Side-chain substitutions in a nanobody against a DUF6301 protein

The target was a DUF6301 family protein from Buchananella hordeovulneris.

Target sequence: MAIFRVLPIERCLELITAWTEAPWPITTEQGWEIARTLGWEQDPNNTSLFYSELPRGDEGDCICNSMDGLTSWVSFPLATWASDEKEEVTAPAITKRAQQILELLAEMYGKSACVEFEGGVKSAEWELASGAVIEIHYSDKVLMATISSPEVVQILNDPRSDPDYERL

Starting nanobody sequence: EVQLLESGGGLVQPGGSLRLSCAASGRLSFKLRMAWFRQAPGKERELVSEIIPSGRTNYADSVKGRFTISRDNSKNTLYLQMNSLKPEDTAVYYCNAIDITDDGIRQYWGQGTLVTVSS

Backbone model:
Amino acid sequence: MAIFRVLPIERCLELITAWTEAPWPITTEQGWEIARTLGWEQDPNNTSLFYSELPRGDEGDCICNSMDGLTSWVSFPLATWASDEKEEVTAPAITKRAQQILELLAEMYGKSACVEFEGGVKSAEWELASGAVIEIHYSDKVLMATISSPEVVQILNDPRSDPDYERL
Amino acid sequence: EVQLLESGGGLVQPGGSLRLSCAASGRLSFKLRMAWFRQAPGKERELVSEIIPSGRTNYADSVKGRFTISRDNSKNTLYLQMNSLKPEDTAVYYCNAIDITDDGIRQYWGQGTLVTVSS
């Protein structure tokens, strides 16, 4: 039986700021150290995956991705993914926490760009002074954060690329 | 159930080009990442290129300027255009997707397509 949780707002900010305030660009080892300091457990069979404090299935629910010896991006949940069961309880809880996070990040980093993905998931993004990007992905069932390194953000657009982020 | 099906591998001479495709045969809800990995004989699997949720792309240094990742969301298909191929690009290339569903994060791997660069 999966237990549904939404992290307290203070823990959400602790997680987010640990990555947004990192001295980007950072090495793979520096990223792993941040993850371990946050209390995430590294998967011994896939070093890019970590286990958070949230209830989840058998796979890690946090990703600390690396390329060429640097941390490229990190993604992690701020709430258990909700099922349709008990939607009348879980959806308001996620939606409220998402709104709190969006308001706090807007105070810290200014106005966000916002897009909608498939399945009704929205994404709000901020570019930081370091050049890193923080994205909050949210719906009535999902609440996640992604931080991308400046090197990922500064890669020149390929004319043949078709970013999902901007379509519809 | 989602399956990833790679195609487009083969034998090519140095300096040649190939285009890999990866089609999803099921439904992906929120594509957190789509990527190409490769594994040469006797080596560990390595990330070659990825597309992350913002649509931004990333490339391993060894392939920058030669490889281009792209996707067609209407067909649920990921591509890797490989130009100026070198013998060290010889590997099995794997498609990878990380999806967010109401059951959590799900990771999918294709079975791989062989690329051989040899004169």
């Amino acid at each position: 039986m999966a237990i549904f949780r939404v992290l307290p707002i203070e823990r959400c900010l602790e997680l987010i700021t640990a990555w947004t305030e990192a001295p980007w660009p950072i090495t793979t080892e520096q990223g792993w150290e941040i993850a371990r300091t946050l209390g995430w457990e590294q998967d011994p069979n896939n070093t890019s995956l970590f286990y958070s404090e949230l209830p989840r299935g058998d796979e890690g629910d946090c990703i600390c991705n690396s390329m060429d010896g640097l941390t490229s991006w990190v993604s992690f949940p701020l709430a258990t993914w909700a099922s349709d069961e008990k939607e009348e309880v879980t959806a308001p809880a996620i939606t409220k926490r998402a709104q709190q996070i969006l308001e706090l990040l807007a105070e810290m980093y200014g106005k966000s760009a916002c897009v909608e993905f498939e399945g009704g998931v929205k994404s709000a993004e901020w570019e930081l002074a370091s050049g890193a990007v923080i994205e909050i992905h949210y719906s009535d069932k999902v609440l996640m954060a992604t931080i991308s390194s400046p090197e990922v953000v500064q890669i020149l657009n390929d004319p043949r690329s078709d970013p999902d982020y901007e379509r519809l | 159930e989602v399956q990833l099906l790679e195609s487009g591998g083969g034998l090519v001479q140095p300096g040649g080009s190939l285009r890999l495709s990866c089609a999803a045969s099921g439904r992906l809800s929120f594509k957190l990442r789509m990527a190409w990995f490769r594994q040469a004989p006797g080596k560990e699997r390595e990330l070659v290129s990825e597309i992350i949720p913002s649509g931004r792309t990333n490339y391993a240094d060894s392939v920058k300027g030669r490889f281009t990742i792209s996707r067609d969301n209407s067909k649920n298909t990921l591509y890797l255009q490989m130009n100026s191929l070198k013998p060290e690009d010889t590997a099995v290339y794997y498609c990878n997707a990380i999806d967010i569903t109401d059951d959590g994060i799900r990771q999918y791997w294709g079975q791989g397509t062989l690329v051989t660069v040899s004169s």

The site spanned target strands bearing Met67, Trp73, Phe117 and Met144, together with neighbouring loops, some of them acidic. All structures and outcomes here came from computational prediction, and none was tested in the laboratory. Each step was built on and compared with the reference, the best design up to that point. Residues are numbered sequentially along each chain and belong to the binder unless marked as the target's.

1. Leu32→Thr with Gly104→Leu gave a large predicted loss. In CDR1, Leu32 had rested against target Ser75, while Gly104 in CDR3 had no lasting partner. The variant could not be placed reliably, so its contacts offered no explanation.

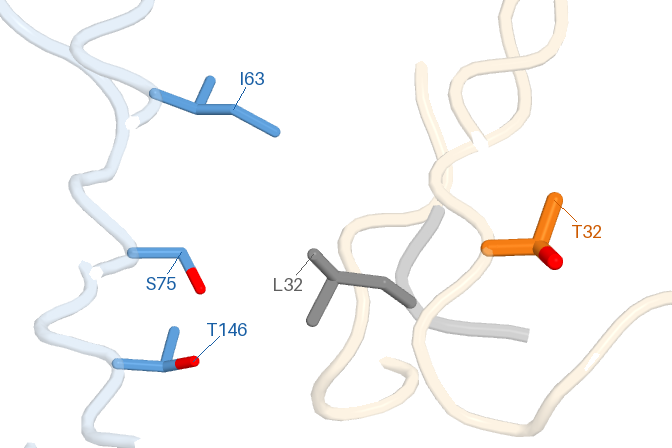
Leu32→Thr near target Ile63, Ser75 and Thr146, with the old side chain gray, the new one orange and target residues blue. In every panel, a dashed line is a polar contact in that particular model; some don't hold up in repeat predictions, and the text doesn't count them.

2. Arg33→Phe, Ile52→Leu and Pro53→Gly brought a predicted gain, and this variant became the reference. Phe33 replaced a hydrogen bond to target Asn65 with packing and, like Leu52, stayed against target Trp73. Gly53 gave up proline's contact with target His137, and the binder shifted. An uncharged neighbour may have suited the tryptophan better than arginine, though no substitution was isolated.

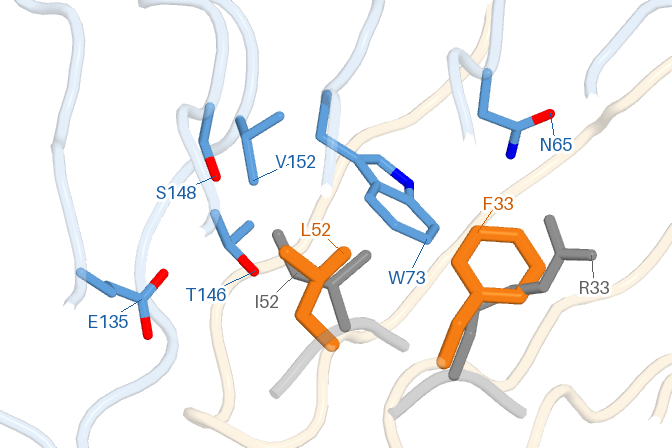
Ile52→Leu and Arg33→Phe with target Asn65 and Trp73.

3. With Phe30→Ile, Lys31→His and Ile105→Tyr, the nanobody was predicted to bind worse. Ile30 kept target Val121 but lost target Phe117 and His137, and His31 lacked lysine's salt bridge to target Glu118. Tyr105 added packing and hydrogen bonds to target Ser75 and the target Asp61 backbone, apparently without compensating.

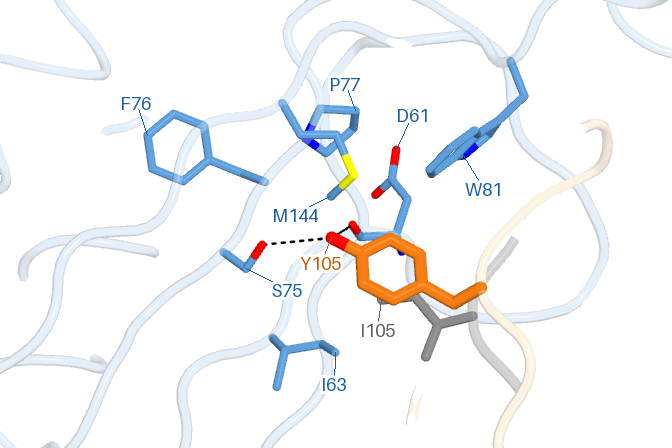
Ile105→Tyr among target Asp61, Ile63, Ser75 and Trp81.

4. The predicted effect of Arg56→Tyr, Thr57→Leu and Thr101→Phe was negative. In CDR2, Tyr56 turned a salt bridge with target Glu125 into a hydrogen bond, and Leu57 lost threonine's hydrogen bonds to the target Val153 backbone. Phe101 only grazed target Trp81. Looser anchoring of CDR2 was a plausible cause.

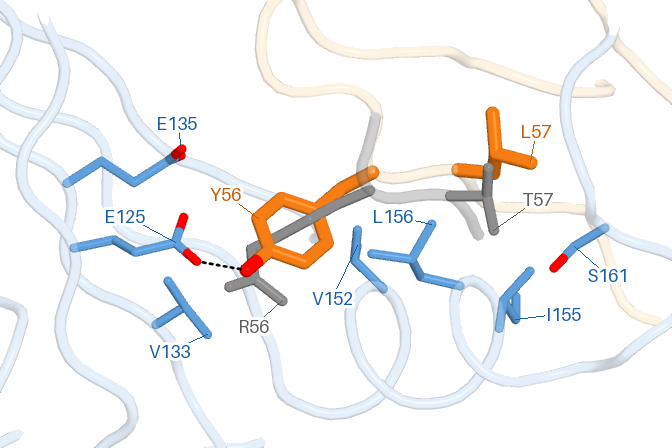
Arg56→Tyr and Thr57→Leu near target Glu125, Val133 and Ile155.

5. Ile51→Pro, Gly55→Phe and Thr57→Ile produced a large predicted loss, with no dependable binding geometry. Gly55 and Thr57 had formed backbone hydrogen bonds with target Ile155 and Val153, respectively. Ile51 had no stable target contact, but adding proline and removing glycine could have distorted the loop.

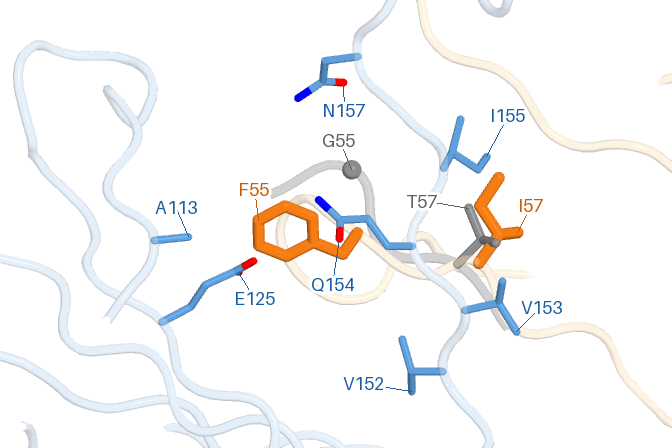
Thr57→Ile and Gly55→Phe, overlaid on the earlier design's pose, beside target Val153 and Ile155.

6. Ser54→Arg and Ile98→Val left predicted binding about the same and were not kept. Arg54 gained a salt bridge to target Glu125 and packing against target Val115 and Phe117, while Val98 retained target Ile63. Arg56 already paired with that glutamate, perhaps making a second arginine redundant.

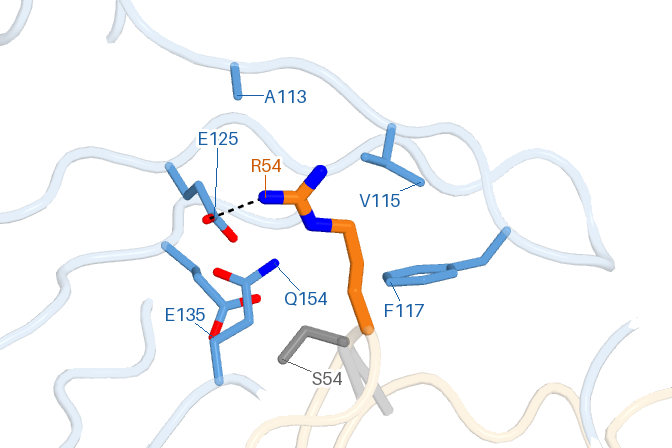
Ser54→Arg near target Val115, Phe117 and Glu125.

7. The variant carrying Leu32→Phe and Ile100→Lys was predicted to bind far worse, and its placement was uncertain. Leu32 had lain against target Trp73, and Ile100 against target Trp81 and Met144. Extra bulk at the first position or charge at the second may have disrupted this nonpolar packing.

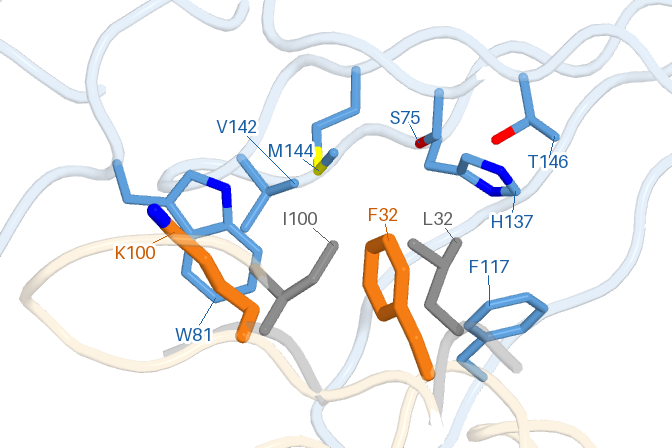
Leu32→Phe and Ile100→Lys with target Ser75, Trp81 and Met144.

8. Ser29→Asn, Asp103→Tyr and Arg106→Tyr were predicted to be neutral together, so the reference stood. Position 29 still brushed target Glu118 and Gly119, Tyr103 scarcely reached target Trp81 and Asp84, and Tyr106 lost a faint contact with target Glu59. Such marginal contacts probably mattered little.

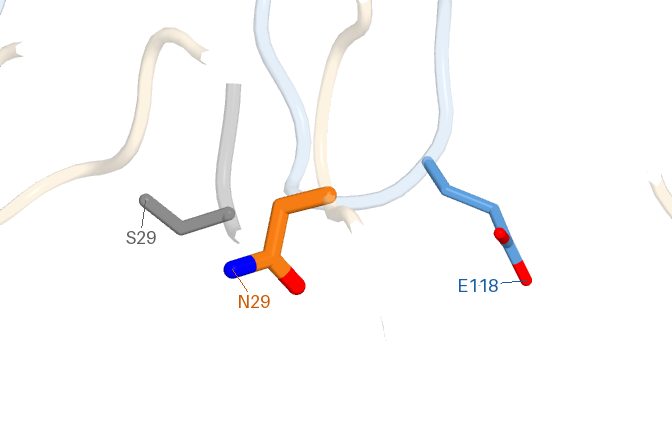
Ser29→Asn beside target Glu118.

9. A large predicted loss followed Leu52→Pro, Asn58→Ser and Ile98→Leu. Leu52 had covered target Trp73, Asn58 had met target Met67, Glu151 and Val152, and Ile98 had touched target Ile63. No reliable complex emerged. Proline might have strained CDR2, but the effects could not be separated.

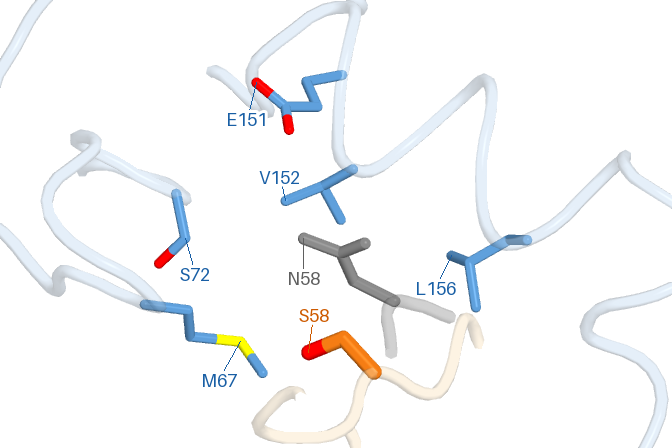
Asn58→Ser near target Met67, Glu151 and Val152.

10. For Leu32→Asp with Leu52→Ile, the predicted effect was strongly negative. The binder moved, and position 32 lost its hold on target Trp73, whereas Ile52 maintained that contact. Since the starting design had accommodated Ile52, replacing a nonpolar side chain with a carboxylate at 32 seemed the likelier cause.

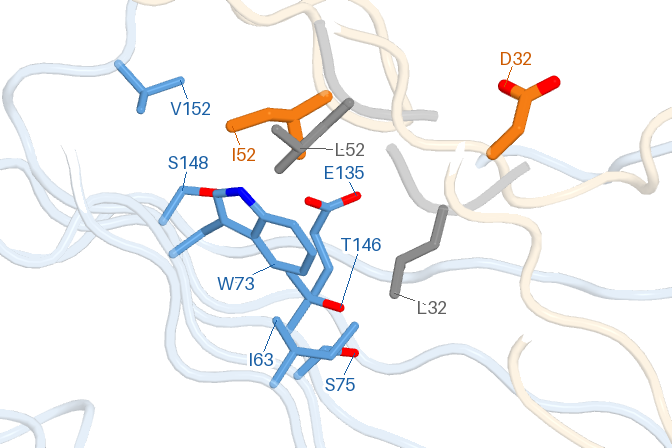
Leu52→Ile and Leu32→Asp around target Trp73 and Ser75.

11. Gly53→Ser and Arg106→Lys yielded a predicted gain, and both were carried forward. Ser53 added light contacts with target Glu135, His137 and Arg160, while Lys106 had no persistent partner. Elsewhere, Leu32 and Ile100 gained packing against target His137, so the benefit may have been indirect.

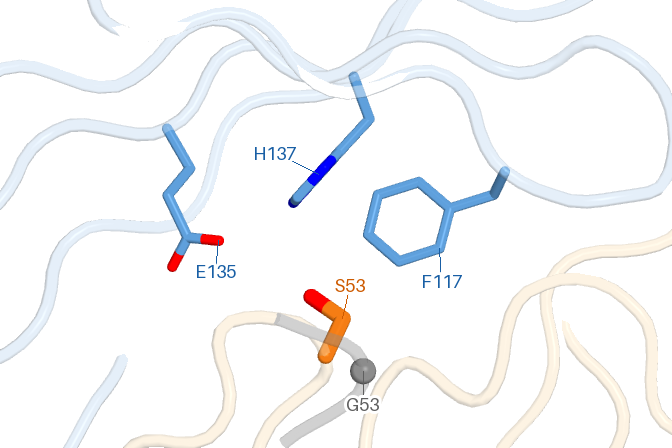
Gly53→Ser near target Phe117, Glu135 and His137.

12. With Phe33→Ala and Ile100→Met, the design was predicted to bind better and became the reference. Ala33 still touched target Trp73. Met100 kept target Met144 and exchanged target His137 and Val142 for target Trp81. As the binder shifted, Ser29, Phe30 and Leu32 gained target Trp81, Met144 and Trp73, respectively. A smaller residue and a more flexible one may together have allowed a closer fit.

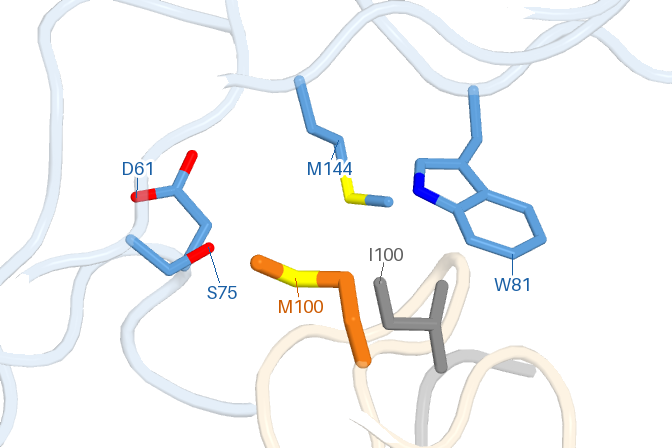
Ile100→Met near target Trp81 and Met144, with the old binder overlaid on the new pose.

13. Ser53→Asp, Ser54→Thr and Thr101→Pro caused a large predicted loss. Asp53 packed against target Phe117 but brought negative charge close to target Glu135, which Thr54 also contacted. Position 101 remained at the fringe of target Trp81. Repulsion between the carboxylates was a reasonable, unproven explanation.

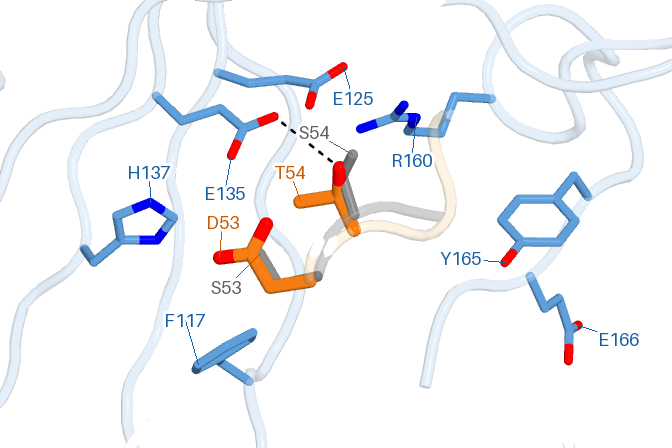
Ser53→Asp and Ser54→Thr beside target Phe117 and Glu135.

14. Arg56→Thr, Thr57→Trp and Asn58→Val had a strongly negative predicted effect. The salt bridge from 56 to target Glu125 disappeared. Trp57 lay against target Leu156 and Pro159, without the backbone hydrogen bond to target Val153, while Val58 preserved asparagine's packing. As in step 4, CDR2 appeared to lose anchoring.

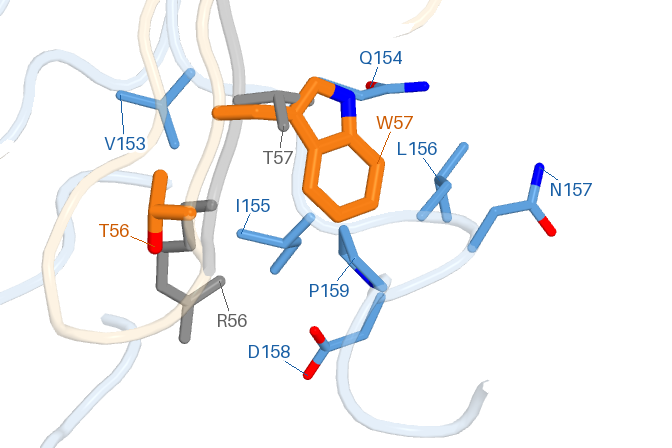
Thr57→Trp and Arg56→Thr along target Val153, Leu156 and Pro159.

15. Phe30→Leu with Asp103→Gly made essentially no predicted difference and was not retained. Leu30 kept target Phe117 and Val121, trading target His137 and Met144 for target Trp81. Gly103 removed a negative charge near target Asp58 and hydrogen-bonded to its backbone. These changes may have been minor or may have cancelled.

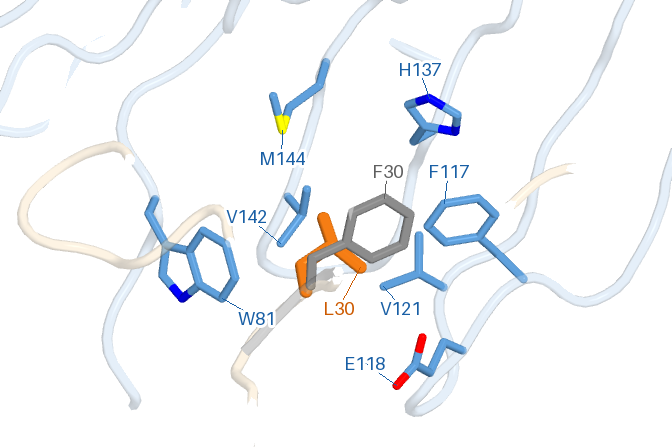
Phe30→Leu among target Trp81, Phe117 and Val121.

16. After Phe30→Leu, Arg56→Ile and Asp102→Pro, predicted binding was about level, and the reference remained. In a shifted pose, Leu30 and Pro102 both touched target Trp81. Ile56 packed against target Val133 and Val152, losing the salt bridge to target Glu125 but also the like-charge encounter with target Arg160. That bridge therefore seemed dispensable in this setting.

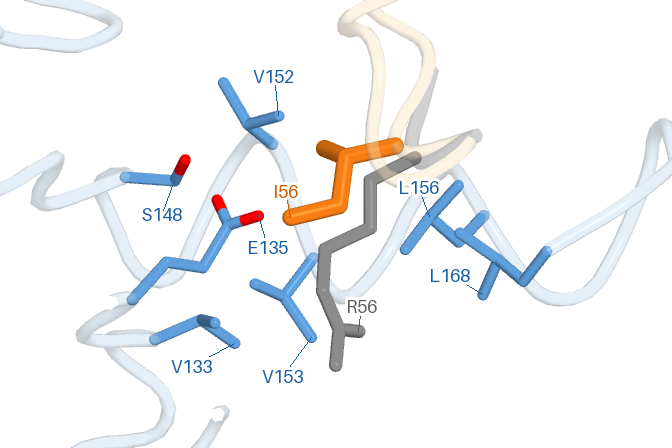
Arg56→Ile near target Val133 and Val152.

The best design came from step 12 and was predicted to bind far better than the start. Its net substitutions were Arg33→Ala, Ile52→Leu, Pro53→Ser, Ile100→Met and Arg106→Lys.

Final sequence: EVQLLESGGGLVQPGGSLRLSCAASGRLSFKLAMAWFRQAPGKERELVSEILSSGRTNYADSVKGRFTISRDNSKNTLYLQMNSLKPEDTAVYYCNAIDMTDDGIKQYWGQGTLVTVSS

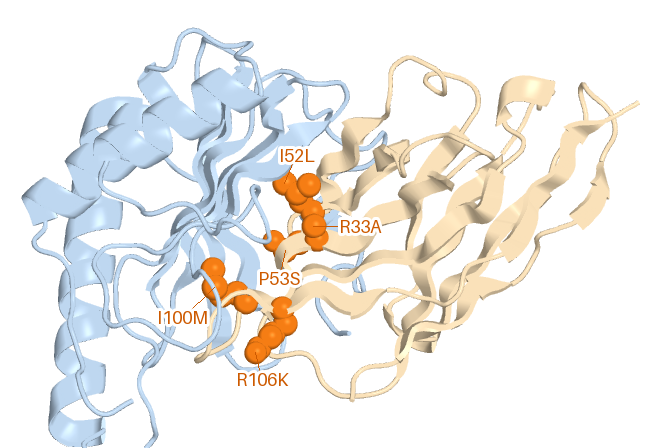
The final complex, with the target pale blue, the binder pale orange and side chains that differ from the start as orange spheres.

Because substitutions came in groups, preferences at single positions remained inferences. The predictions favored a nonpolar cluster of Leu32, Ala33, Leu52 and Ile98 around target Trp73, alongside hydrogen bonds from Glu50, which was never varied. They also favored phenylalanine or leucine at 30 near target Val121, methionine at 100 against target Trp81 and Met144, and a small neutral residue at 53. Thr57 paired with the target Val153 backbone, Ile105 packed around target Ile63, and position 56 accepted arginine or isoleucine. The predictions argued against replacing Leu32 or Thr57, introducing proline at 51 or 52, placing an acid at 53, or putting lysine at 100.